# A nanobody against Micrococcaceae glucose-6-phosphate dehydrogenase

Target sequence: MLLDNDVFREFDRMVKQAFNGSPGFDRAHLMPMDAWKDEQGFHAELEIPGIDPDAVELSVERNVLKIRATRPEQATDDQLLVRERAWGAFGRDLILSDHLDVDNIHAHYEDGLLRLDIPITEKSKPKRIAITKGNRSKELTS

Starting nanobody, numbered sequentially along the chain: DVQLQASGGGSVQAGGSLRLSCVASQNIFSEYKVGWYRQVPGSQRERVALISGDIKIYAGSVEGRFTISRDNAKNSIYLQMNNLKPEDSAVYYCRAIGDGDYWGQGTQVTVSS

Structure prediction before any mutation:
Amino acid sequence: MLLDNDVFREFDRMVKQAFNGSPGFDRAHLMPMDAWKDEQGFHAELEIPGIDPDAVELSVERNVLKIRATRPEQATDDQLLVRERAWGAFGRDLILSDHLDVDNIHAHYEDGLLRLDIPITEKSKPKRIAITKGNRSKELTS
Amino acid sequence: DVQLQASGGGSVQAGGSLRLSCVASQNIFSEYKVGWYRQVPGSQRERVALISGDIKIYAGSVEGRFTISRDNAKNSIYLQMNNLKPEDSAVYYCRAIGDGDYWGQGTQVTVSS
């Protein structure tokens, strides 16, 4: 059986589009991201250190996953000596392939990282062709 | 076996608000992916809002208008729906996904022009 190269090619296109940035956010308000794929699906880790998980929201419309987070402004009076950390609204948009199962997006936030796992749909998984002789089929089932 | 009981639906004019509630028969909401789906007759159920690992996930059509919340002490989740529109009319179902996949019976929301 040949693997469905269309699934993997669309997967690669989605990753490339995710690296183009997101409308309405300058570089300081993008969350740096690593993304990868494997047989389980699409995975991403976004850096958003020091925020309340309740300040992170995801939304999905059609094939766009919007990732939004908010960091409140520090006090702006004379007590601040240095202010290098960005504050306000952070965001990143991901274009999701139709091969991804958006109903089973898993997300969690820990140690300053937002982890996303989006599985491939059952229809898009490679079909496995079992090549068996009689006795070997028992070894393949359990 | 886990049972989910959804309530809080009703009729409201456009621009109005409703709050849906879902109560679980067992303490599962702290560990499960939980949330709300809706269905218009003749269509598939669509995801409205979920909580996964404390992260809230919304459909783009309800972003900024709906808020999901969880109260683990009451084995409950809620959906606060503000600025309702006629296209929000549907049967709303709560769902919990973990070691099993559980659905509530649904509650009707009707938004009139």
């Amino acid at each position: 059986m040949l693997l469905d190269n269309d699934v993997f090619r669309e997967f690669d296109r989605m990753v490339k589009q995710a690296f183009n940035g997101s409308p309405g956010f300058d570089r300081a308000h993008l969350m740096p991201m690593d993304a990868w794929k494997d047989e389980q699906g699409f995975h991403a880790e976004l850096e958003i250190p020091g925020i309340d998980p309740d300040a992170v929201e995801l939304s999905v419309e059609r094939n766009v996953l919007k990732i939004r987070a908010t960091r409140p402004e520090q006090a702006t009076d004379d007590q601040l000596l240095v202010r290098e950390r960005a504050w306000g609204a952070f965001g990143r948009d991901l274009i999701l392939s139709d091969h991804l199962d958006v109903d089973n997006i898993h997300a969690h936030y820990e140690d300053g990282l937002l982890r996303l796992d989006i599985p491939i749909t059952e229809k898009s998984k490679p079909k496995r062709i079992a090549i068996t002789k009689g006795n070997r089929s028992k070894e393949l089932t359990s | 076996d886990v049972q989910l009981q959804a309530s809080g639906g009703g009729s409201v004019q456009a621009g109005g608000s409703l709050r849906l509630s879902c109560v679980a028969s067992q303490n599962i909401f702290s560990e499960y992916k939980v949330g709300w789906y809706r269905q218009v007759p003749g269509s598939q159920r669509e995801r409205v809002a979920l909580i996964s690992g404390d992260i809230k996930i919304y459909a783009g059509s309800v972003e900024g208008r709906f808020t999901i919340s969880r109260d683990n002490a009451k084995n409950s989740i809620y959906l606060q729906m503000n600025n309702l529109k006629p296209e929000d009319s549907a049967v709303y179902y709560c769902r919990a996904i973990g070691d099993g996949d559980y659905w509530g019976q649904g509650t009707q929301v009707t938004v009139s022009s």

Every structure and outcome here comes from computational prediction, and none from a binding experiment.

## CDR2 and the target's strands

Round 1. What does the mutation S52->L do in the binder's CDR2?

Prediction: It is deleterious. Serine hydrogen-bonds to target H106 and the backbone of A107, whereas the leucine variant has no reliable placement. Leucine's side chain can make neither bond, which may explain the setback. The starting design remains the parent.

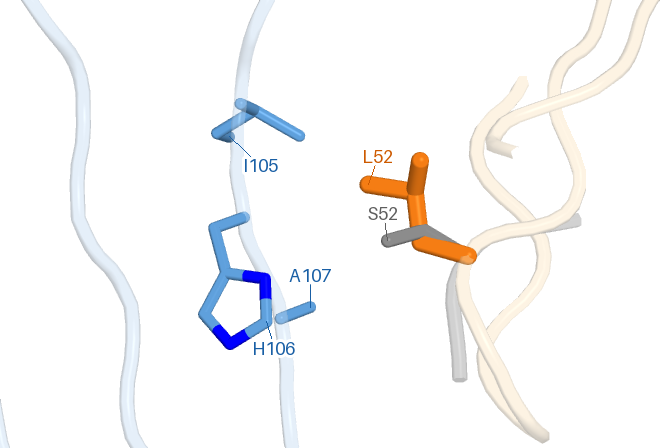
S52->L beside target I105, H106 and A107, with the old side chain gray, the new one orange and target residues blue. Here and below, any dashes link polar atoms that lie close in one sampled model; only those that persist from model to model count as bonds in the text.

Round 2. How does S52->E compare?

Prediction: It comes out ahead and becomes the parent. Glutamate keeps both hydrogen bonds and also packs against target H106, so its extra reach probably helps. The gain comes even though binder R47 loses a salt bridge to target D103 and binder D54 moves near the like-charged target D54.

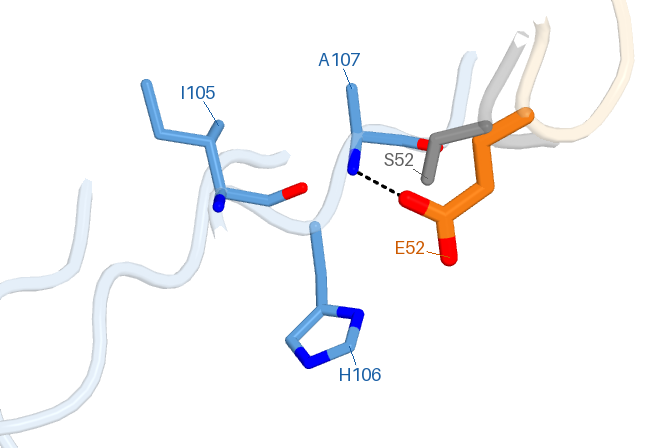
S52->E with target I105, H106 and A107.

Round 3. Further along CDR2, what comes of Y58->F?

Prediction: The change is neutral, and tyrosine stays. Both rings rest against target E57, and both residues form backbone hydrogen bonds with L58 and V60. Phenylalanine also touches S59, to no evident advantage. The hydroxyl seems dispensable.

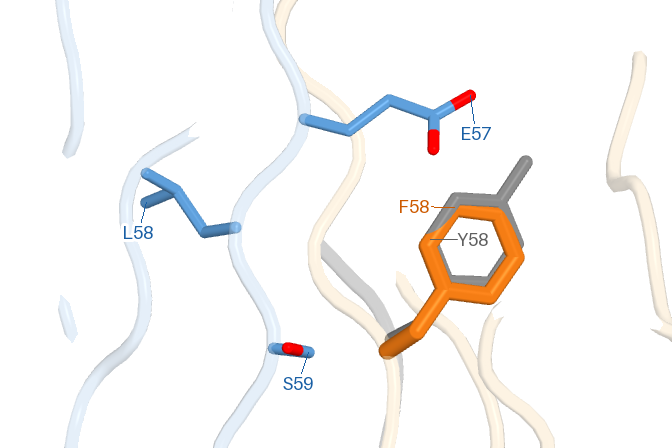
Y58->F with target E57, L58 and S59.

Round 4. What happens with I55->T, also in CDR2?

Prediction: It falls far behind. Isoleucine sits in a largely hydrophobic patch formed by target V56, L58, A107, Y109 and L114. With threonine, the model cannot dock the binder convincingly. A smaller, more polar side chain probably leaves the patch underfilled.

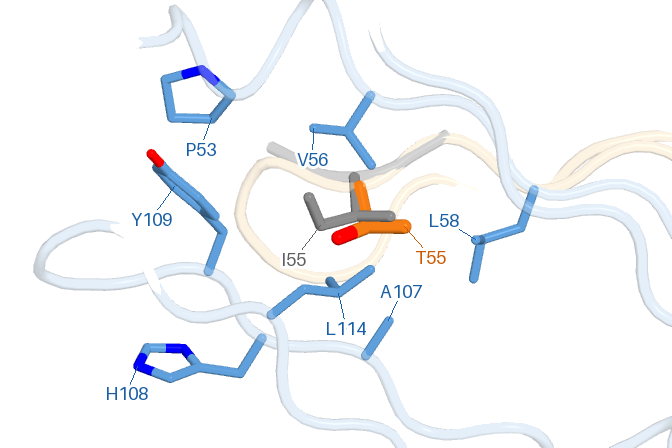
I55->T overlaid on the parent's pose, near target V56, L58, A107 and L114.

Round 5. How does E52->Y fare?

Prediction: It is strongly deleterious. Glutamate bonds to target H106 and A107, but tyrosine yields no dependable complex. Its hydroxyl can hydrogen-bond, yet the rigid ring may hold it out of position.

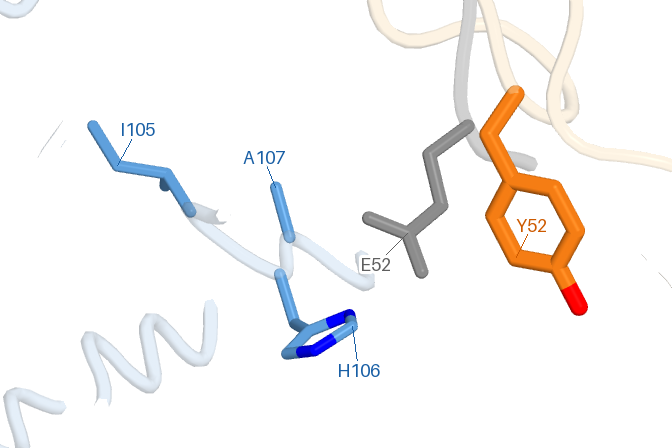
E52->Y overlaid on the parent's pose, beside target I105, H106 and A107.

Round 6. What about I55->H?

Prediction: Histidine comes out far behind, and the binder's position becomes uncertain. A flat, polar ring is presumably a poor substitute for isoleucine against target V56, L58 and L114.

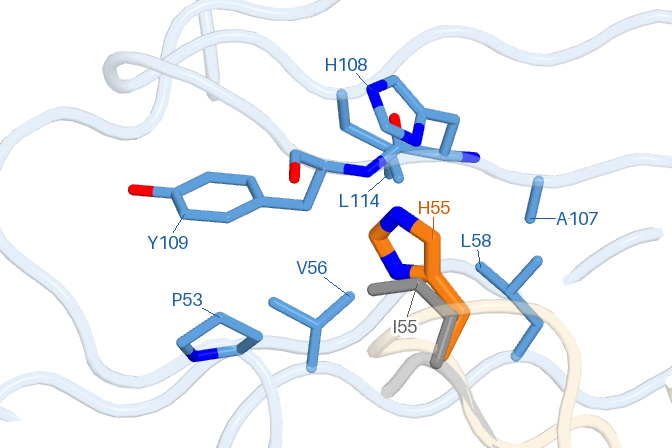
I55->H overlaid on the parent's pose, near target V56, L58, Y109 and L114.

## CDR1 and the CDR2 contact surface

Round 7. In CDR1, what is the effect of K33->Q?

Prediction: The effect is strongly deleterious. Lysine only grazes target N104, I105 and H106 in the parent, yet glutamine leaves no trustworthy arrangement. Such light contacts hardly explain the loss, though lysine's length or positive charge may matter.

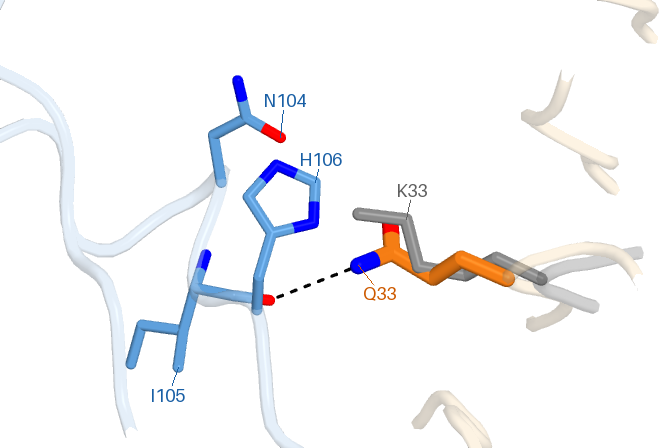
K33->Q with target N104, I105 and H106.

Round 8. Where does I55->L land?

Prediction: It lands behind the parent. Leucine still meets target V56, A107 and Y109 and adds H108, but loses L58 and L114. Separating the two D54 residues does not make up the difference. Since leucine and isoleucine are isomers, branching appears to matter.

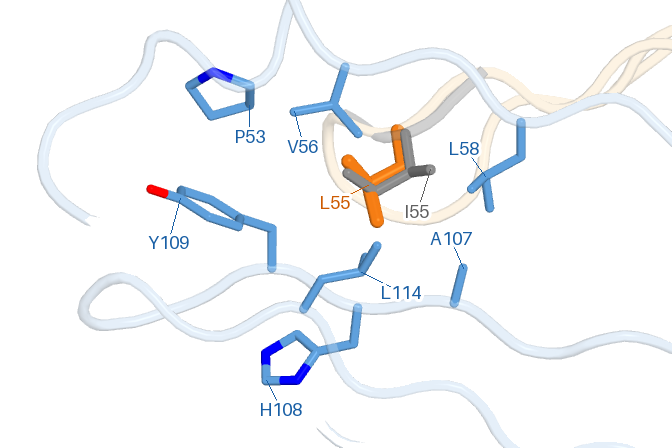
I55->L with target V56, L58, A107, H108, Y109 and L114.

Round 9. What follows from Y58->G?

Prediction: The variant trails by a wide margin, with no credible docking. Glycine could in principle keep the backbone bonds to target L58 and V60, but it removes the ring lying against E57. Its flexibility may also loosen the paired strand.

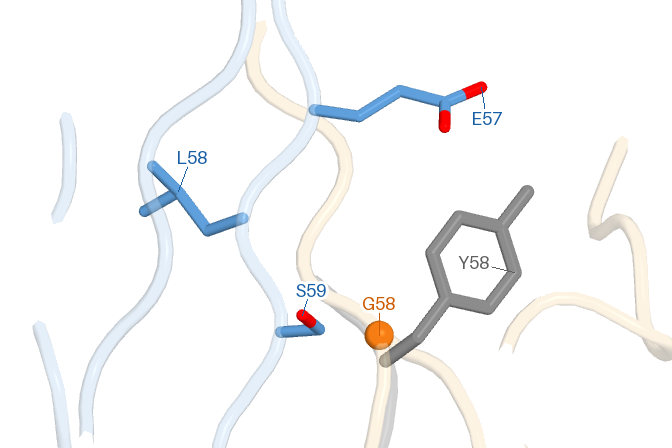
Y58->G overlaid on the parent's pose, beside target E57, L58 and S59.

Round 10. Next door in CDR2, what does I57->P do?

Prediction: It is severely deleterious. Isoleucine packs against target L58, while the proline variant finds no settled position. Proline lacks a backbone NH and restricts the chain, so it likely distorts the stretch where binder K56 and Y58 pair with the target's strand.

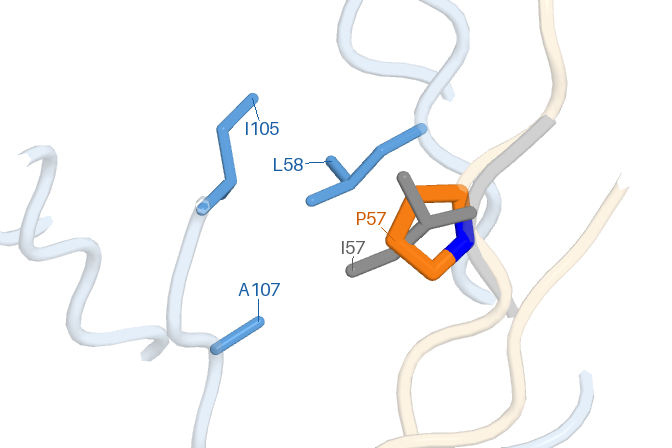
I57->P overlaid on the parent's pose, near target L58, I105 and A107.

Round 11. How does I55->M perform?

Prediction: It finishes far behind, without a well-defined complex. Methionine is hydrophobic, but unbranched and flexible, and may not reproduce isoleucine's compact fit against target V56, L58 and L114. Hydrophobicity alone seems insufficient here.

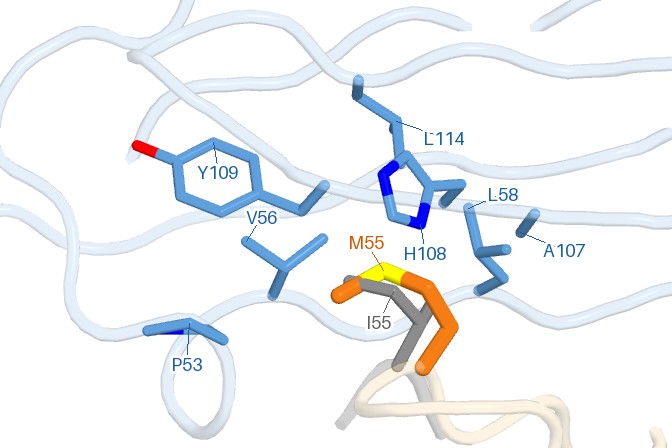
I55->M with target V56, L58, A107 and L114.

## Around target H106

Round 12. What is the result of E52->I?

Prediction: The result is strongly deleterious, and the docking becomes unreliable. Isoleucine's side chain cannot replace glutamate's hydrogen bonds to target H106 and A107. As with leucine, a nonpolar group facing polar partners is a plausible cause.

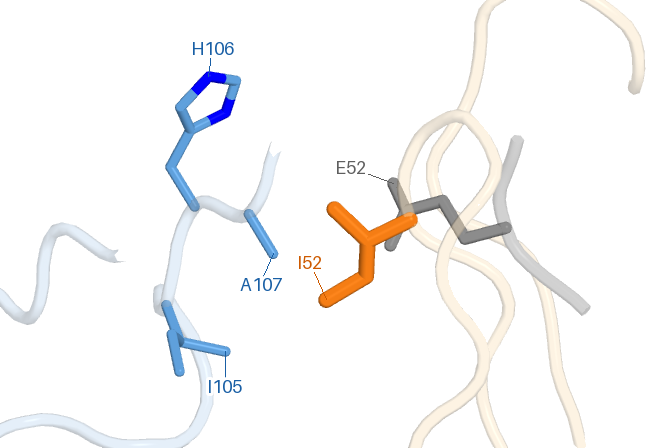
E52->I with target I105, H106 and A107.

Round 13. And E52->F?

Prediction: Phenylalanine ends up far behind, with no convincing placement. An aromatic ring might stack on a histidine, but neither ring tried here appears to replace glutamate's bonding to target H106 and A107.

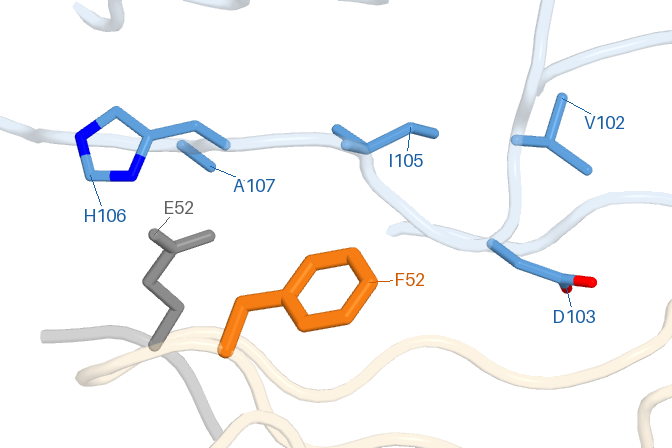
E52->F with target V102, D103, I105, H106 and A107.

Round 14. Back in CDR1, what does K33->R bring?

Prediction: It is beneficial, and the variant carrying R33 and E52 becomes the parent. Where lysine makes only glancing contact, arginine hydrogen-bonds to the backbone of target I105 and packs against H106. It keeps the charge that glutamine lacks, and its longer reach and broad guanidinium group probably help it engage.

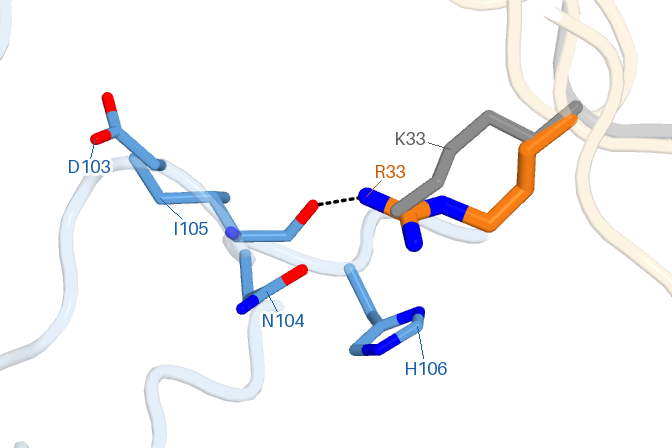
K33->R with target D103, N104, I105 and H106.

## CDR2 between target L58 and H108

Round 15. What happens with I57->L?

Prediction: Leucine comes out behind. It keeps isoleucine's contact with target L58 and adds I105, so the contacts do not explain the result. One possibility is that β-branched isoleucine better supports an extended backbone.

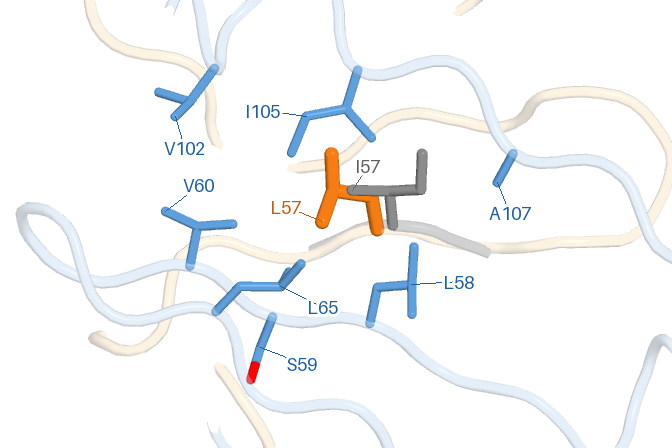
I57->L with target L58, V60, V102, I105 and A107.

Round 16. In CDR2, how does G53->N fare?

Prediction: It is beneficial and is carried into the parent. Glycine has no consistent contact, whereas asparagine hydrogen-bonds to the backbone of target A107 and lies against H108. Binder I55 also gains contact with target P53. A small polar side chain seems to put unused space to work.

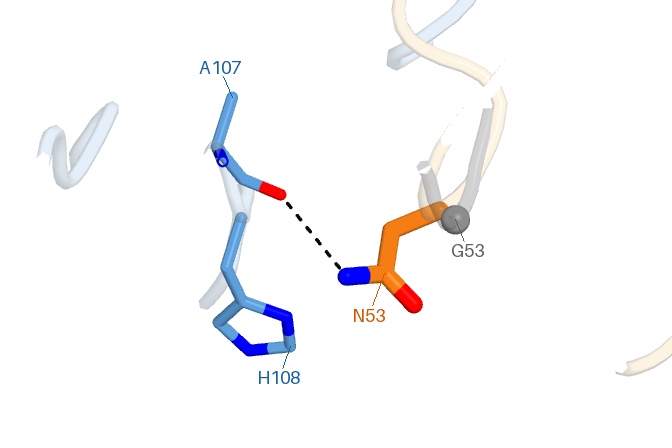
G53->N with target A107 and H108.

Round 17. What is the effect of Y58->W?

Prediction: Tryptophan pulls ahead and joins the parent. It keeps the backbone bonds to target L58 and V60, covers E57 and S59, and adds a hydrogen bond to E57, although binder E63 stops packing against S59. Phenylalanine reaches S59 without benefit, so the new bond or the larger ring is the likelier source of the gain.

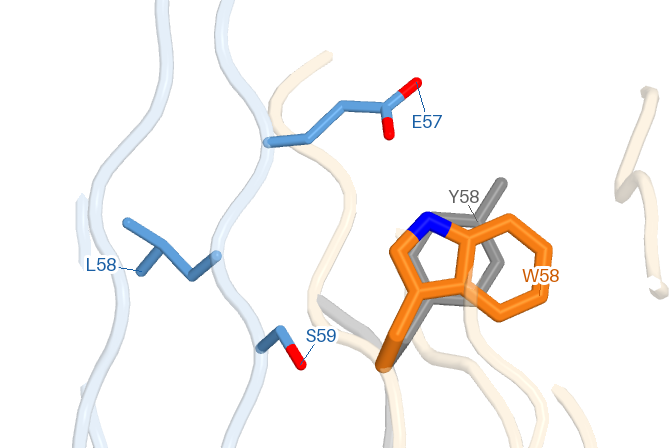
Y58->W with target E57, L58 and S59.

Round 18. How does E52->V compare?

Prediction: It is deleterious, so glutamate stays. Valine packs against target I105, H106 and A107 but loses both hydrogen bonds. Binder R33 shifts from H106 to bond with N104 and the backbone of D103, while binder R47 loses its bonds to the backbone of V102 and D103. Valine may remain docked because it is small, though its parent also differs from those of the larger hydrophobic variants.

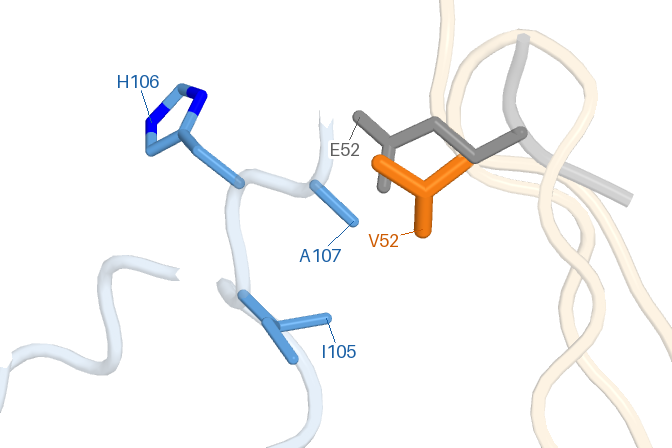
E52->V with target I105, H106 and A107.

## The whole interface

The best design is the one from round 17, carrying K33->R, S52->E, G53->N and Y58->W. It comes out far ahead of the start in the prediction, with a confidently modelled interface.

Final sequence: DVQLQASGGGSVQAGGSLRLSCVASQNIFSEYRVGWYRQVPGSQRERVALIENDIKIWAGSVEGRFTISRDNAKNSIYLQMNNLKPEDSAVYYCRAIGDGDYWGQGTQVTVSS

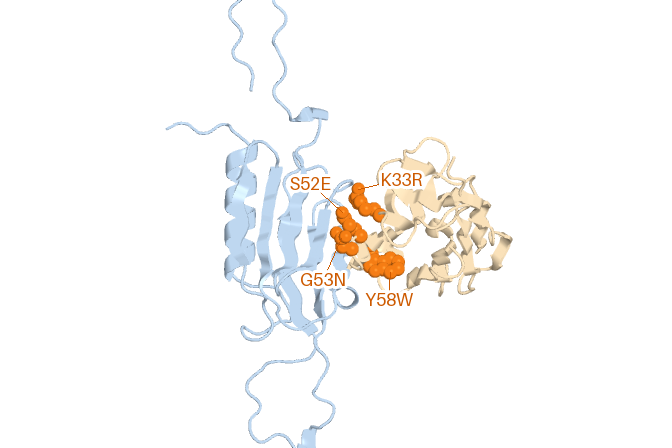
The final complex, with the target pale blue, the binder pale orange and the side chains that differ from the start as orange spheres.

The predictions favor a binder that pairs its backbone with the target's strand from V56 to V60, using binder K56, W58 and G60. Within that stretch they prefer isoleucine at binder position 57 and an aromatic ring at 58, with tryptophan best among those tried. Proline at 57 and glycine at 58 are strongly disfavored. Binder position 55 calls for isoleucine against the hydrophobic patch around target V56, L58 and A107, where even leucine falls short.

Around target H106 to H108, the predictions favor polar side chains that can hydrogen-bond: glutamate at binder position 52 and asparagine at 53, with arginine at 33 resting against H106. Binder R47 and E63, never mutated, add framework hydrogen bonds to the backbone of target V102 and D103 and to S59, respectively. The modelled outcomes argue against aliphatic or aromatic residues at 52, glutamine at 33, and polar or flexible replacements at 55.